User: This site is a face of short helices where greasy side chains sit among many charged ones, basic and acidic close together. How can a nanobody cover the grease and still give each charge an opposite partner? The target is a DNA helicase from Bacillaceae, perhaps one domain of it.
Target: MTNKIPRKTLKRIEEDIENNNLGKARDRLHGLIFTYPNELHLRKKLGDIYYTLQYPEMAGRYWYLEEHKVKL
Starting nanobody: QVQLVESGGGLVQAGGSLRLSCAASGFIDGLDYLGWYRQAPGKEREFVAAISQISGRTYYADSVKGRFTISRDNAKNTVYLQMNSLKPEDTAVYYCAVIRTILTLSPSSVDYWGQGTQVTVSS

Here is the predicted structure of the unmutated complex.
């Protein structure tokens, strides 16, 4: 059985980013990572958002978790 | 590992048209955007166009809006760049790209590059 992230949620994140609502995009990605912890690309997205929000320590944490495939 | 193969480049007169294709193969998990950058001689790579694999939303550099159209084949990991009303300043190597984020359009946001296809527009 294939586990898929809901496309509506992904579209909402994209809309939040496009509208510069990065705090909202961040919060949705945290929820998605809780639900889909093995979807590594979500970690990279969250790191990118933290970097744009000027939180480089948090960005680094999520980029590291993605790069090293840390089991959550 | 992702492989990107561009095709469709060539020599065309100003005012003419070309259609570029990019076939993406390999493991493509979490691939959000496919698109095109270009590099003219002596210049840095610059963004041309992208299409979201999530929503189908398209993005264009101002210099190509209204002249270029990016599209995708829903059944394939293939994107196309229809280039109309070509100008000599469109002359460049065109690179297919897997783009990580639209938060910046800098080349640093690209995860994978193709080998490039030459487009030459003569007057």
């Amino acid at each position: 059985m294939t586990n898929k992230i809901p496309r509506k949620t992904l579209k909402r994140i994209e809309e939040d980013i496009e509208n510069n609502n990065l705090g909202k995009a961040r919060d949705r990605l945290h929820g998605l990572i809780f639900t889909y912890p093995n979807e590594l690309h979500l970690r990279k997205k969250l790191g990118d958002i933290y970097y744009t929000l000027q939180y480089p320590e948090m960005a680094g944490r999520y980029w590291y978790l993605e790069e090293h495939k840390v089991k959550l | 590992q992702v492989q990107l193969v561009e095709s469709g480049g060539g020599l065309v007169q100003a005012g003419g048209s070309l259609r570029l294709s990019c076939a993406a193969s390999g493991f493509i998990d979490g691939l959000d955007y496919l698109g095109w950058y270009r590099q003219a001689p002596g210049k840095e790579r610059e963004f041309v166009a992208a299409i979201s694999q999530i929503s189908g939303r398209t993005y264009y550099a101002d210099s190509v809006k209204g002249r270029f159209t990016i599209s995708r084949d829903n059944a394939k990991n293939t994107v196309y760049l229809q280039m109309n009303s070509l100008k000599p300043e469109d002359t460049a190597v065109y690179y297919c790209a897997v783009i990580r984020t639209i938060l910046t359009l800098s080349p640093s946001s690209v995860d994978y590059w193709g080998q490039g296809t030459q487009v030459t527009v003569s007057s």

Model: Both chains are numbered straight through. The structures and the binding outcomes given here are all computational predictions, not experimental measurements. At the start, the nanobody's Arg57 (CDR2) pairs with the target's Glu18, and its Arg100 (CDR3) with Asp48. Ile54 (CDR2) and Leu103 (CDR3) cover greasy patches. Below, edited residues are always the nanobody's, and the residues they touch are the target's.

User: Take a variant with Ile54 to Asp, Ser55 to His, Arg100 to Tyr and Ile102 to Arg. Ile54 lies on Leu10 and Lys11, Ser55 hydrogen-bonds Glu14, Arg100 pairs with Asp48, and Ile102 just grazes Ile17 and Glu18.

Model: It is expected to be a far weaker binder, so the parent stays. The model finds no reliable placement, leaving no new contacts to describe. One likely factor is the loss of Arg100's positive charge opposite Asp48, but four edits came together.

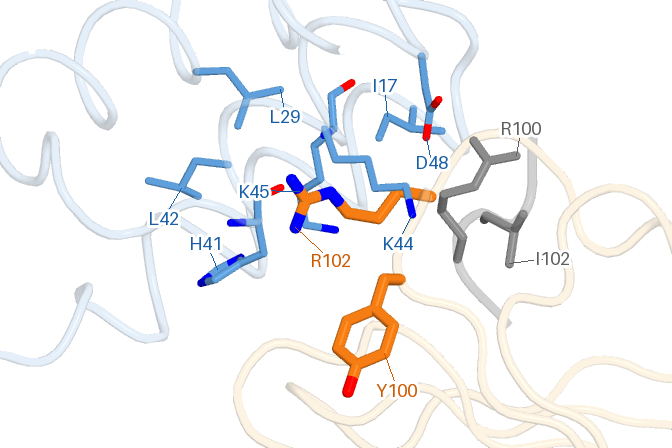
Arg100 to Tyr and Ile102 to Arg, laid onto the earlier pose: old side chains gray, new ones orange, target residues including Ile17, Lys44 and Asp48 blue. The close-ups each come from a single predicted structure, whose polar contacts are dashed; the text follows the consensus of the predictions, so the two can differ.

User: What about Ile54 to Val alone? Ile54's backbone also hydrogen-bonds Arg7.

Model: Predicted binding is essentially unchanged, and the parent is kept. Val54 still covers Leu10 and Lys11 but loses the backbone bond, while Phe27 and Asp29 in CDR1 gain contact with His41. Presumably valine is greasy enough to do isoleucine's job.

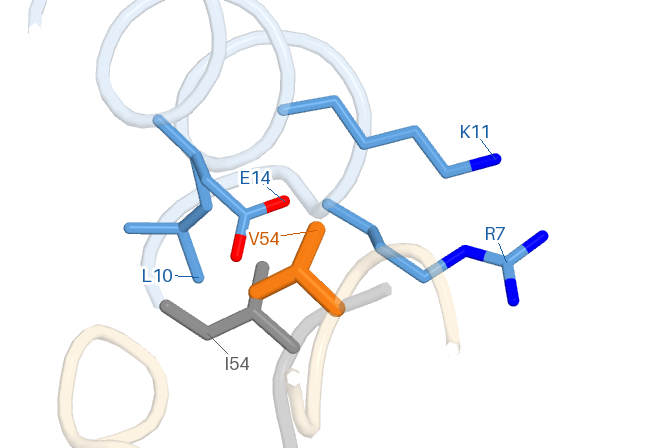
Ile54 to Val, near Arg7, Leu10, Lys11 and Glu14.

User: Next, Ile54 to His, Ser55 to Glu, Arg57 to Glu and Leu103 to Trp. Arg57 packs against Glu18 and forms a salt bridge with it; Leu103 rests on Ile17, Asp48 and Ile49.

Model: The modelled interaction gets much weaker, so this variant is dropped. Again no trustworthy pose emerges. A plausible cause is charge: two new glutamates replace residues that faced Glu14 and Glu18. The share of each edit is unknown.

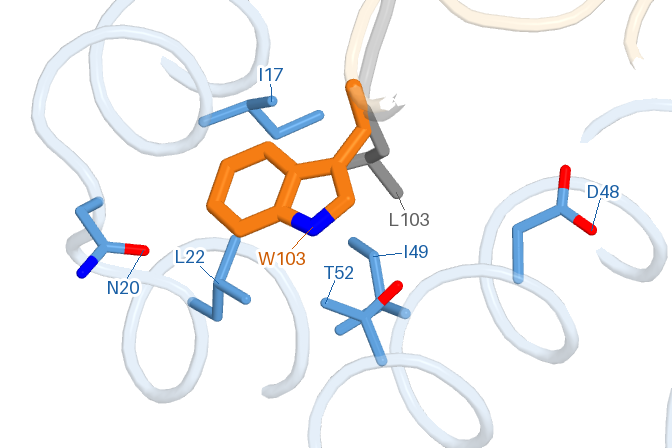
Leu103 to Trp, laid onto the earlier pose, near Ile17, Leu22, Asp48 and Ile49.

User: And Ser55 to Tyr, Arg57 to Tyr, Arg100 to Leu and Ile102 to Met? The old residues touch Glu14, Glu18, Asp48 and, faintly, Ile17.

Model: This set is predicted to impair binding severely, and the parent remains. The new side chains have no dependable position. Losing two arginines that answer Glu18 and Asp48 probably hurts, though the edits can't be separated.

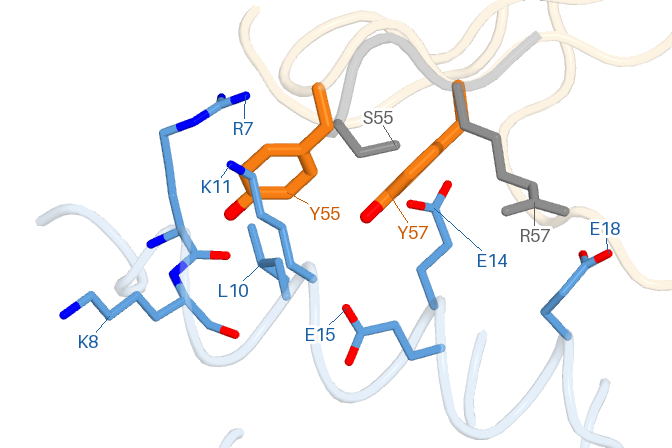
Ser55 to Tyr and Arg57 to Tyr, laid onto the earlier pose, near Leu10, Lys11, Glu14 and Glu18.

User: Now a single edit in CDR2, Gln53 to Ser. Gln53 only brushes Arg7.

Model: Here the variant is expected to be a stronger binder, and it becomes the parent. Ser53's backbone hydrogen-bonds Arg7, Asp29 forms a salt bridge with Arg7, and Leu31 packs on Leu10 and Ile13. Some packing by Arg57 and Arg100 is lost. The smaller side chain may let the loops settle closer.

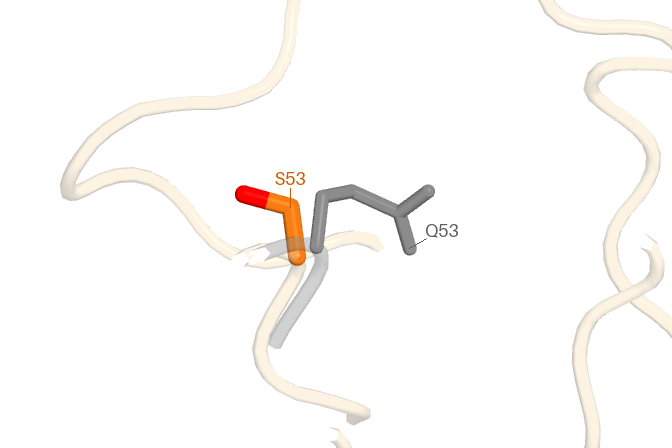
Gln53 to Ser, with no target residue close enough to be drawn.

User: On this new parent, try Ile54 to Val again. Ile54 packs on Leu10 and Lys11, and its backbone bonds Arg7.

Model: No real change is predicted, so Ile54 stays in the parent. Val54 keeps all those contacts, and Leu103 gains packing on Glu18. The two side chains are similar enough that this fits.

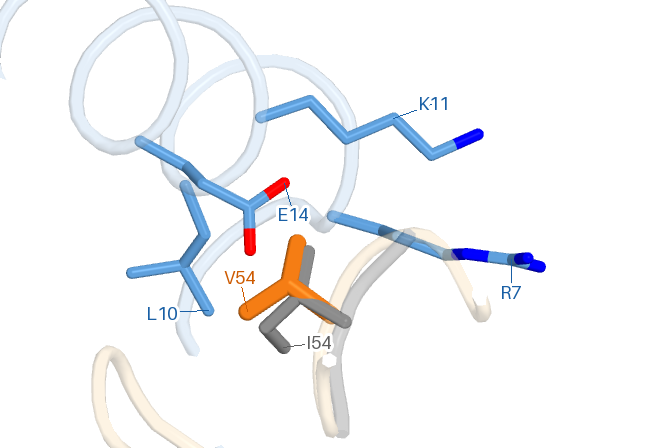
Ile54 to Val on the newer parent, near Arg7, Leu10, Lys11 and Glu14.

User: Combine Ile54 to Val with Gly30 to Pro, Tyr33 to Arg and Ser53 to Val. Gly30 has no steady contact, Tyr33 hydrogen-bonds Glu18, and Ser53's backbone bonds Arg7.

Model: The modelled interaction gets much stronger, and all four edits are carried forward. Pro30 packs on Leu10 and His41, Arg33 forms a salt bridge with Glu18, and Val54 holds Arg7 through its backbone while packing on Lys11 and Glu14. Val53 touches nothing steadily. Since Ile54 to Val alone changed nothing, the gain likely lies in the other edits, perhaps through Pro30's added greasy surface and Arg33's charge.

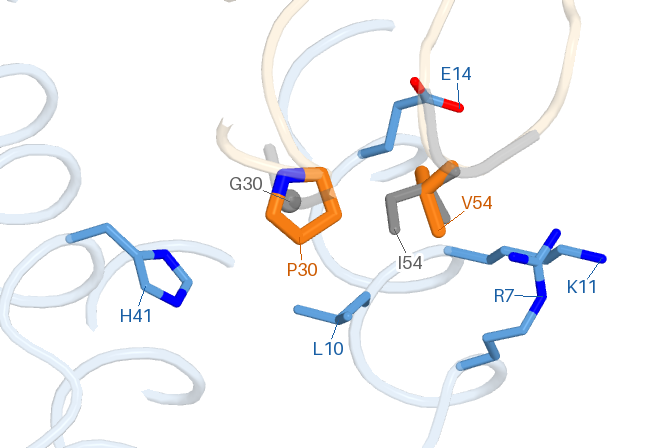
Ile54 to Val and Gly30 to Pro, near Arg7, Leu10, Glu14 and His41.

User: From there, Ser52 to Arg and Tyr59 to Asn, both in CDR2. Ser52 hydrogen-bonds Glu14; Tyr59 bonds and packs on Glu18.

Model: A far weaker binder is expected, so neither edit is kept. Arg52 does pair with Glu18, but Arg33 loses its own salt bridge there and Asn59 touches nothing steadily. Perhaps one charge pair merely replaces another while tyrosine's packing disappears.

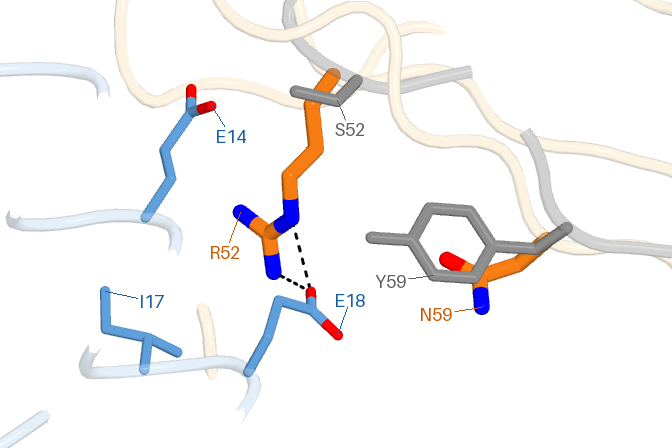
Ser52 to Arg and Tyr59 to Asn, near Glu14, Ile17 and Glu18.

User: How about Pro30 to Gly with Val110 to Pro in CDR3? Pro30 packs on Leu10 and His41; Val110 has no steady contact.

Model: Binding is predicted to suffer badly, and the parent holds. Gly30 scarcely reaches Leu10, Pro110 still touches nothing steadily, and Arg100 loses its salt bridge with Asp48. Glycine has no side chain to replace proline's packing, but the effect of Pro110 isn't isolated.

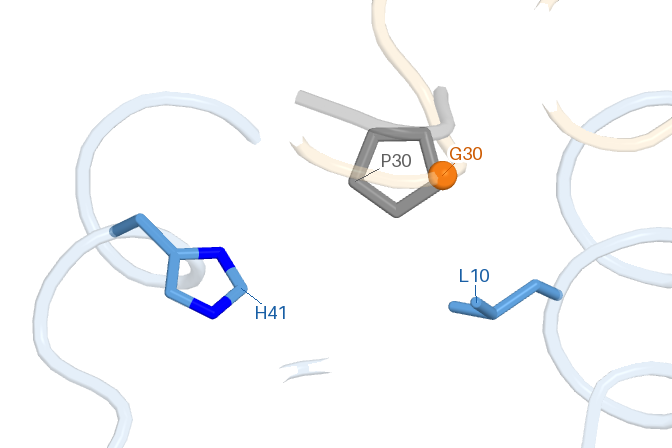
Pro30 to Gly, near Leu10 and His41.

User: Then Pro30 to Gly, Arg33 to Tyr, Val54 to Ile and Gly56 to Asp. Arg33 pairs with Glu18, Val54 packs on Lys11 and Glu14, and Gly56 is free of steady contacts.

Model: This one, too, is expected to be a much weaker binder and is set aside. The whole pose shifts: Gly30 hardly meets His41, Tyr33 only skims Glu14, and Phe27 and Asp29 leave His41. Ile54 packs on Leu10 and Lys11, and Asp56 touches nothing steadily. Lost packing at position 30 and lost charge at 33 may both contribute.

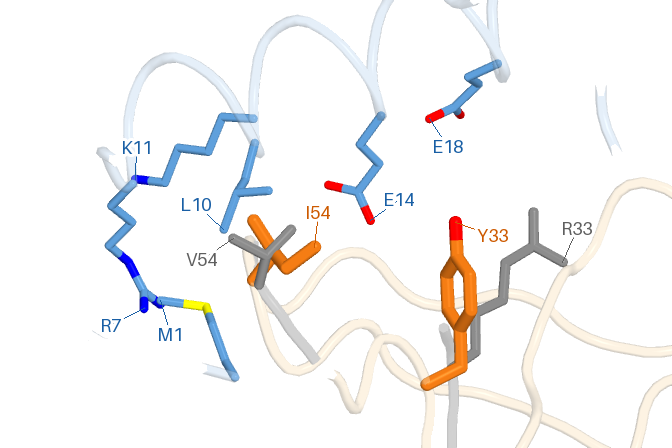
Val54 to Ile and Arg33 to Tyr, near Arg7, Leu10, Glu14 and Glu18.

User: Keep just two of those: Pro30 to Gly and Val54 to Ile, with the same old contacts.

Model: The modelled interaction again gets much weaker, and the parent is unchanged. Ile54 packs on Arg7, Leu10, Lys11 and Glu14, yet Gly30 barely meets Leu10, and the salt bridges of Arg33 and Arg100 are gone. Because valine and isoleucine were interchangeable in earlier parents, suspicion falls on the lost proline, though that remains an inference.

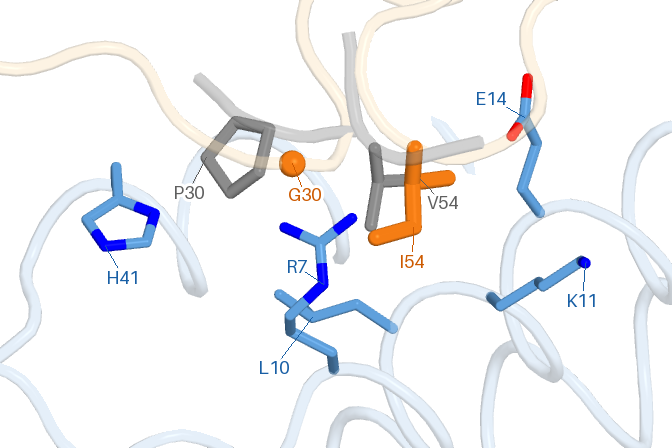
Val54 to Ile and Pro30 to Gly, near Leu10, Lys11, Glu14 and His41.

User: Ser52 to Arg by itself? Ser52 hydrogen-bonds Glu14.

Model: It is predicted to impair binding, so Ser52 stays. Arg52 packs on Glu14 and pairs with Glu18, but Arg33's salt bridge with Glu18 is lost. The new charge may largely duplicate the old one.

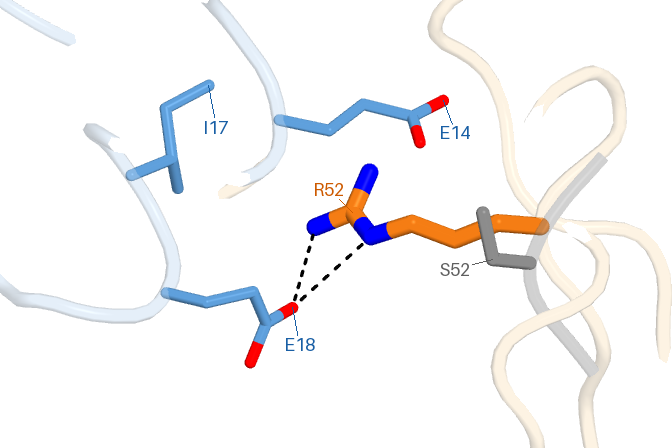
Ser52 to Arg, near Glu14, Ile17 and Glu18.

User: And Ser52 to Arg together with Thr101 to Gly in CDR3? Thr101 packs on Ile17.

Model: Now a stronger binder is expected, and the pair joins the parent. Arg52 makes the same contacts as before, Arg33 again loses its salt bridge, and Gly101 touches nothing steadily. Arg57 gains packing on Glu18, and Arg100 on Lys44. With Arg52 present, Thr101 to Gly makes the difference; glycine's small size may let CDR3 adjust, but the contacts don't prove it.

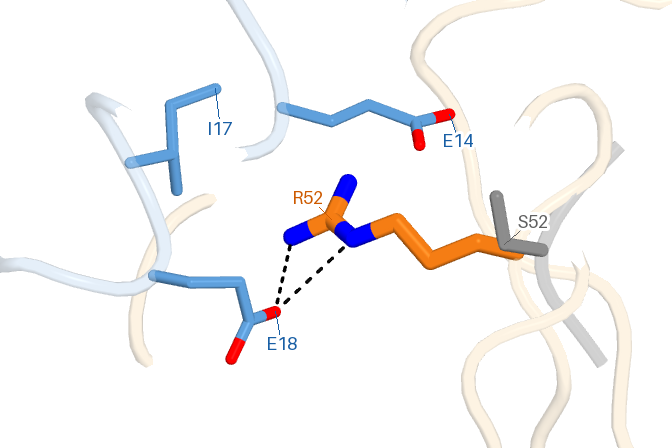
Ser52 to Arg in the variant that also carries Thr101 to Gly, near Glu14, Ile17 and Glu18.

User: On that parent, Tyr59 to Asp. Tyr59 hydrogen-bonds and packs on Glu18.

Model: The prediction barely moves, and Tyr59 is retained. Asp59 sits near Glu18 with the same negative charge, while Val54 gains packing on Glu14. Like charges should repel, so the contacts don't explain why this is tolerated.

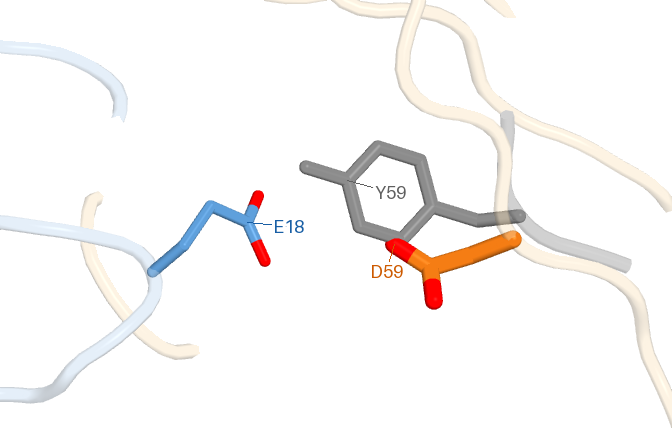
Tyr59 to Asp, near Glu18.

User: Phe27 to Arg, Leu31 to Tyr, Arg100 to Tyr and Leu103 to Met? Phe27 packs on His41, Leu31 on Leu10, Ile13 and Lys45, Arg100 pairs with Asp48, and Leu103 packs on Leu22 and Thr52.

Model: The variant is expected to be a far weaker binder; the parent is kept. No pose can be relied on. Removing Arg100's charge opposite Asp48 is a likely contributor, but the edits aren't separated.

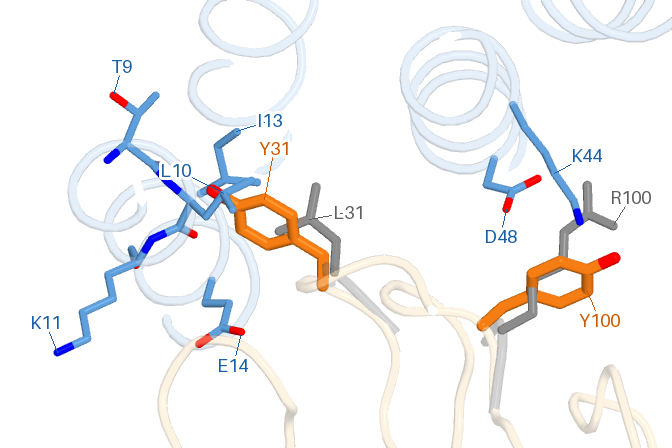
Leu31 to Tyr and Arg100 to Tyr, laid onto the earlier pose, near Leu10, Ile13, Lys44 and Asp48.

User: Phe27 to Arg with Arg52 to Glu? Phe27 packs on His41; Arg52 packs on Glu14 and pairs with Glu18.

Model: Predicted binding drops sharply, so both edits are rejected. The placement is too uncertain to list contacts. Reversing the charge at position 52 beside two glutamates is a probable problem; Phe27's share is unknown.

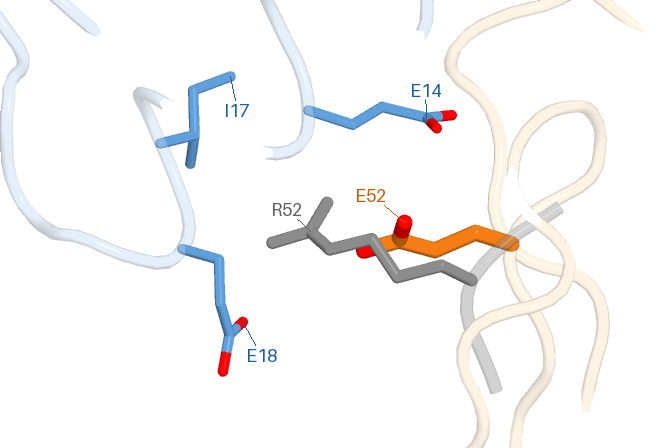
Arg52 to Glu, near Glu14, Ile17 and Glu18.

User: Which design stands as the best?

Model: The parent carrying Pro30, Arg33, Arg52, Val53, Val54 and Gly101. It is predicted to bind much more strongly than the start.
Final nanobody: QVQLVESGGGLVQAGGSLRLSCAASGFIDPLDRLGWYRQAPGKEREFVAAIRVVSGRTYYADSVKGRFTISRDNAKNTVYLQMNSLKPEDTAVYYCAVIRGILTLSPSSVDYWGQGTQVTVSS

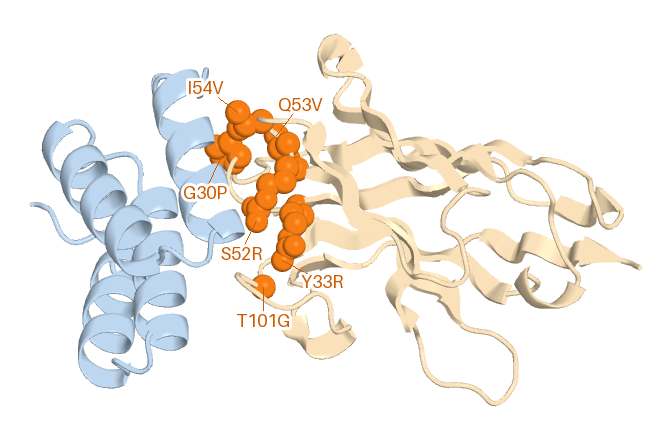
The whole final complex, target pale blue and nanobody pale orange, with the side chains that differ from the start as orange spheres.

User: So what does this target want from a binder?

Model: The predictions favor positive charge facing the acids: Arg57 and Arg52 toward Glu18, Arg100 toward Asp48. Every variant replacing Arg57 or Arg100 fares far worse, though always with other edits. Arg52 helps only alongside Gly101. Asp32 and Asp111 answer Lys45 and Lys44.

They also favor greasy cover. Pro30 and Leu31 meet Leu10, with Phe27 and Pro30 on His41; each variant returning position 30 to glycine is much weaker, never as a lone edit. Position 54 accepts isoleucine or valine. Ile102 and Leu103 fill the patch around Leu22 and Thr52, and the replacements tried there appear only in failing groups. At position 53, serine improves on glutamine, and valine arrives within a strongly improved set.

What to avoid, on these predictions, is losing those arginines or placing glutamate near Glu14 and Glu18. That caution isn't absolute: Asp59 is tolerated in the later parent, while Asn59 appears in a much weaker variant of an earlier one.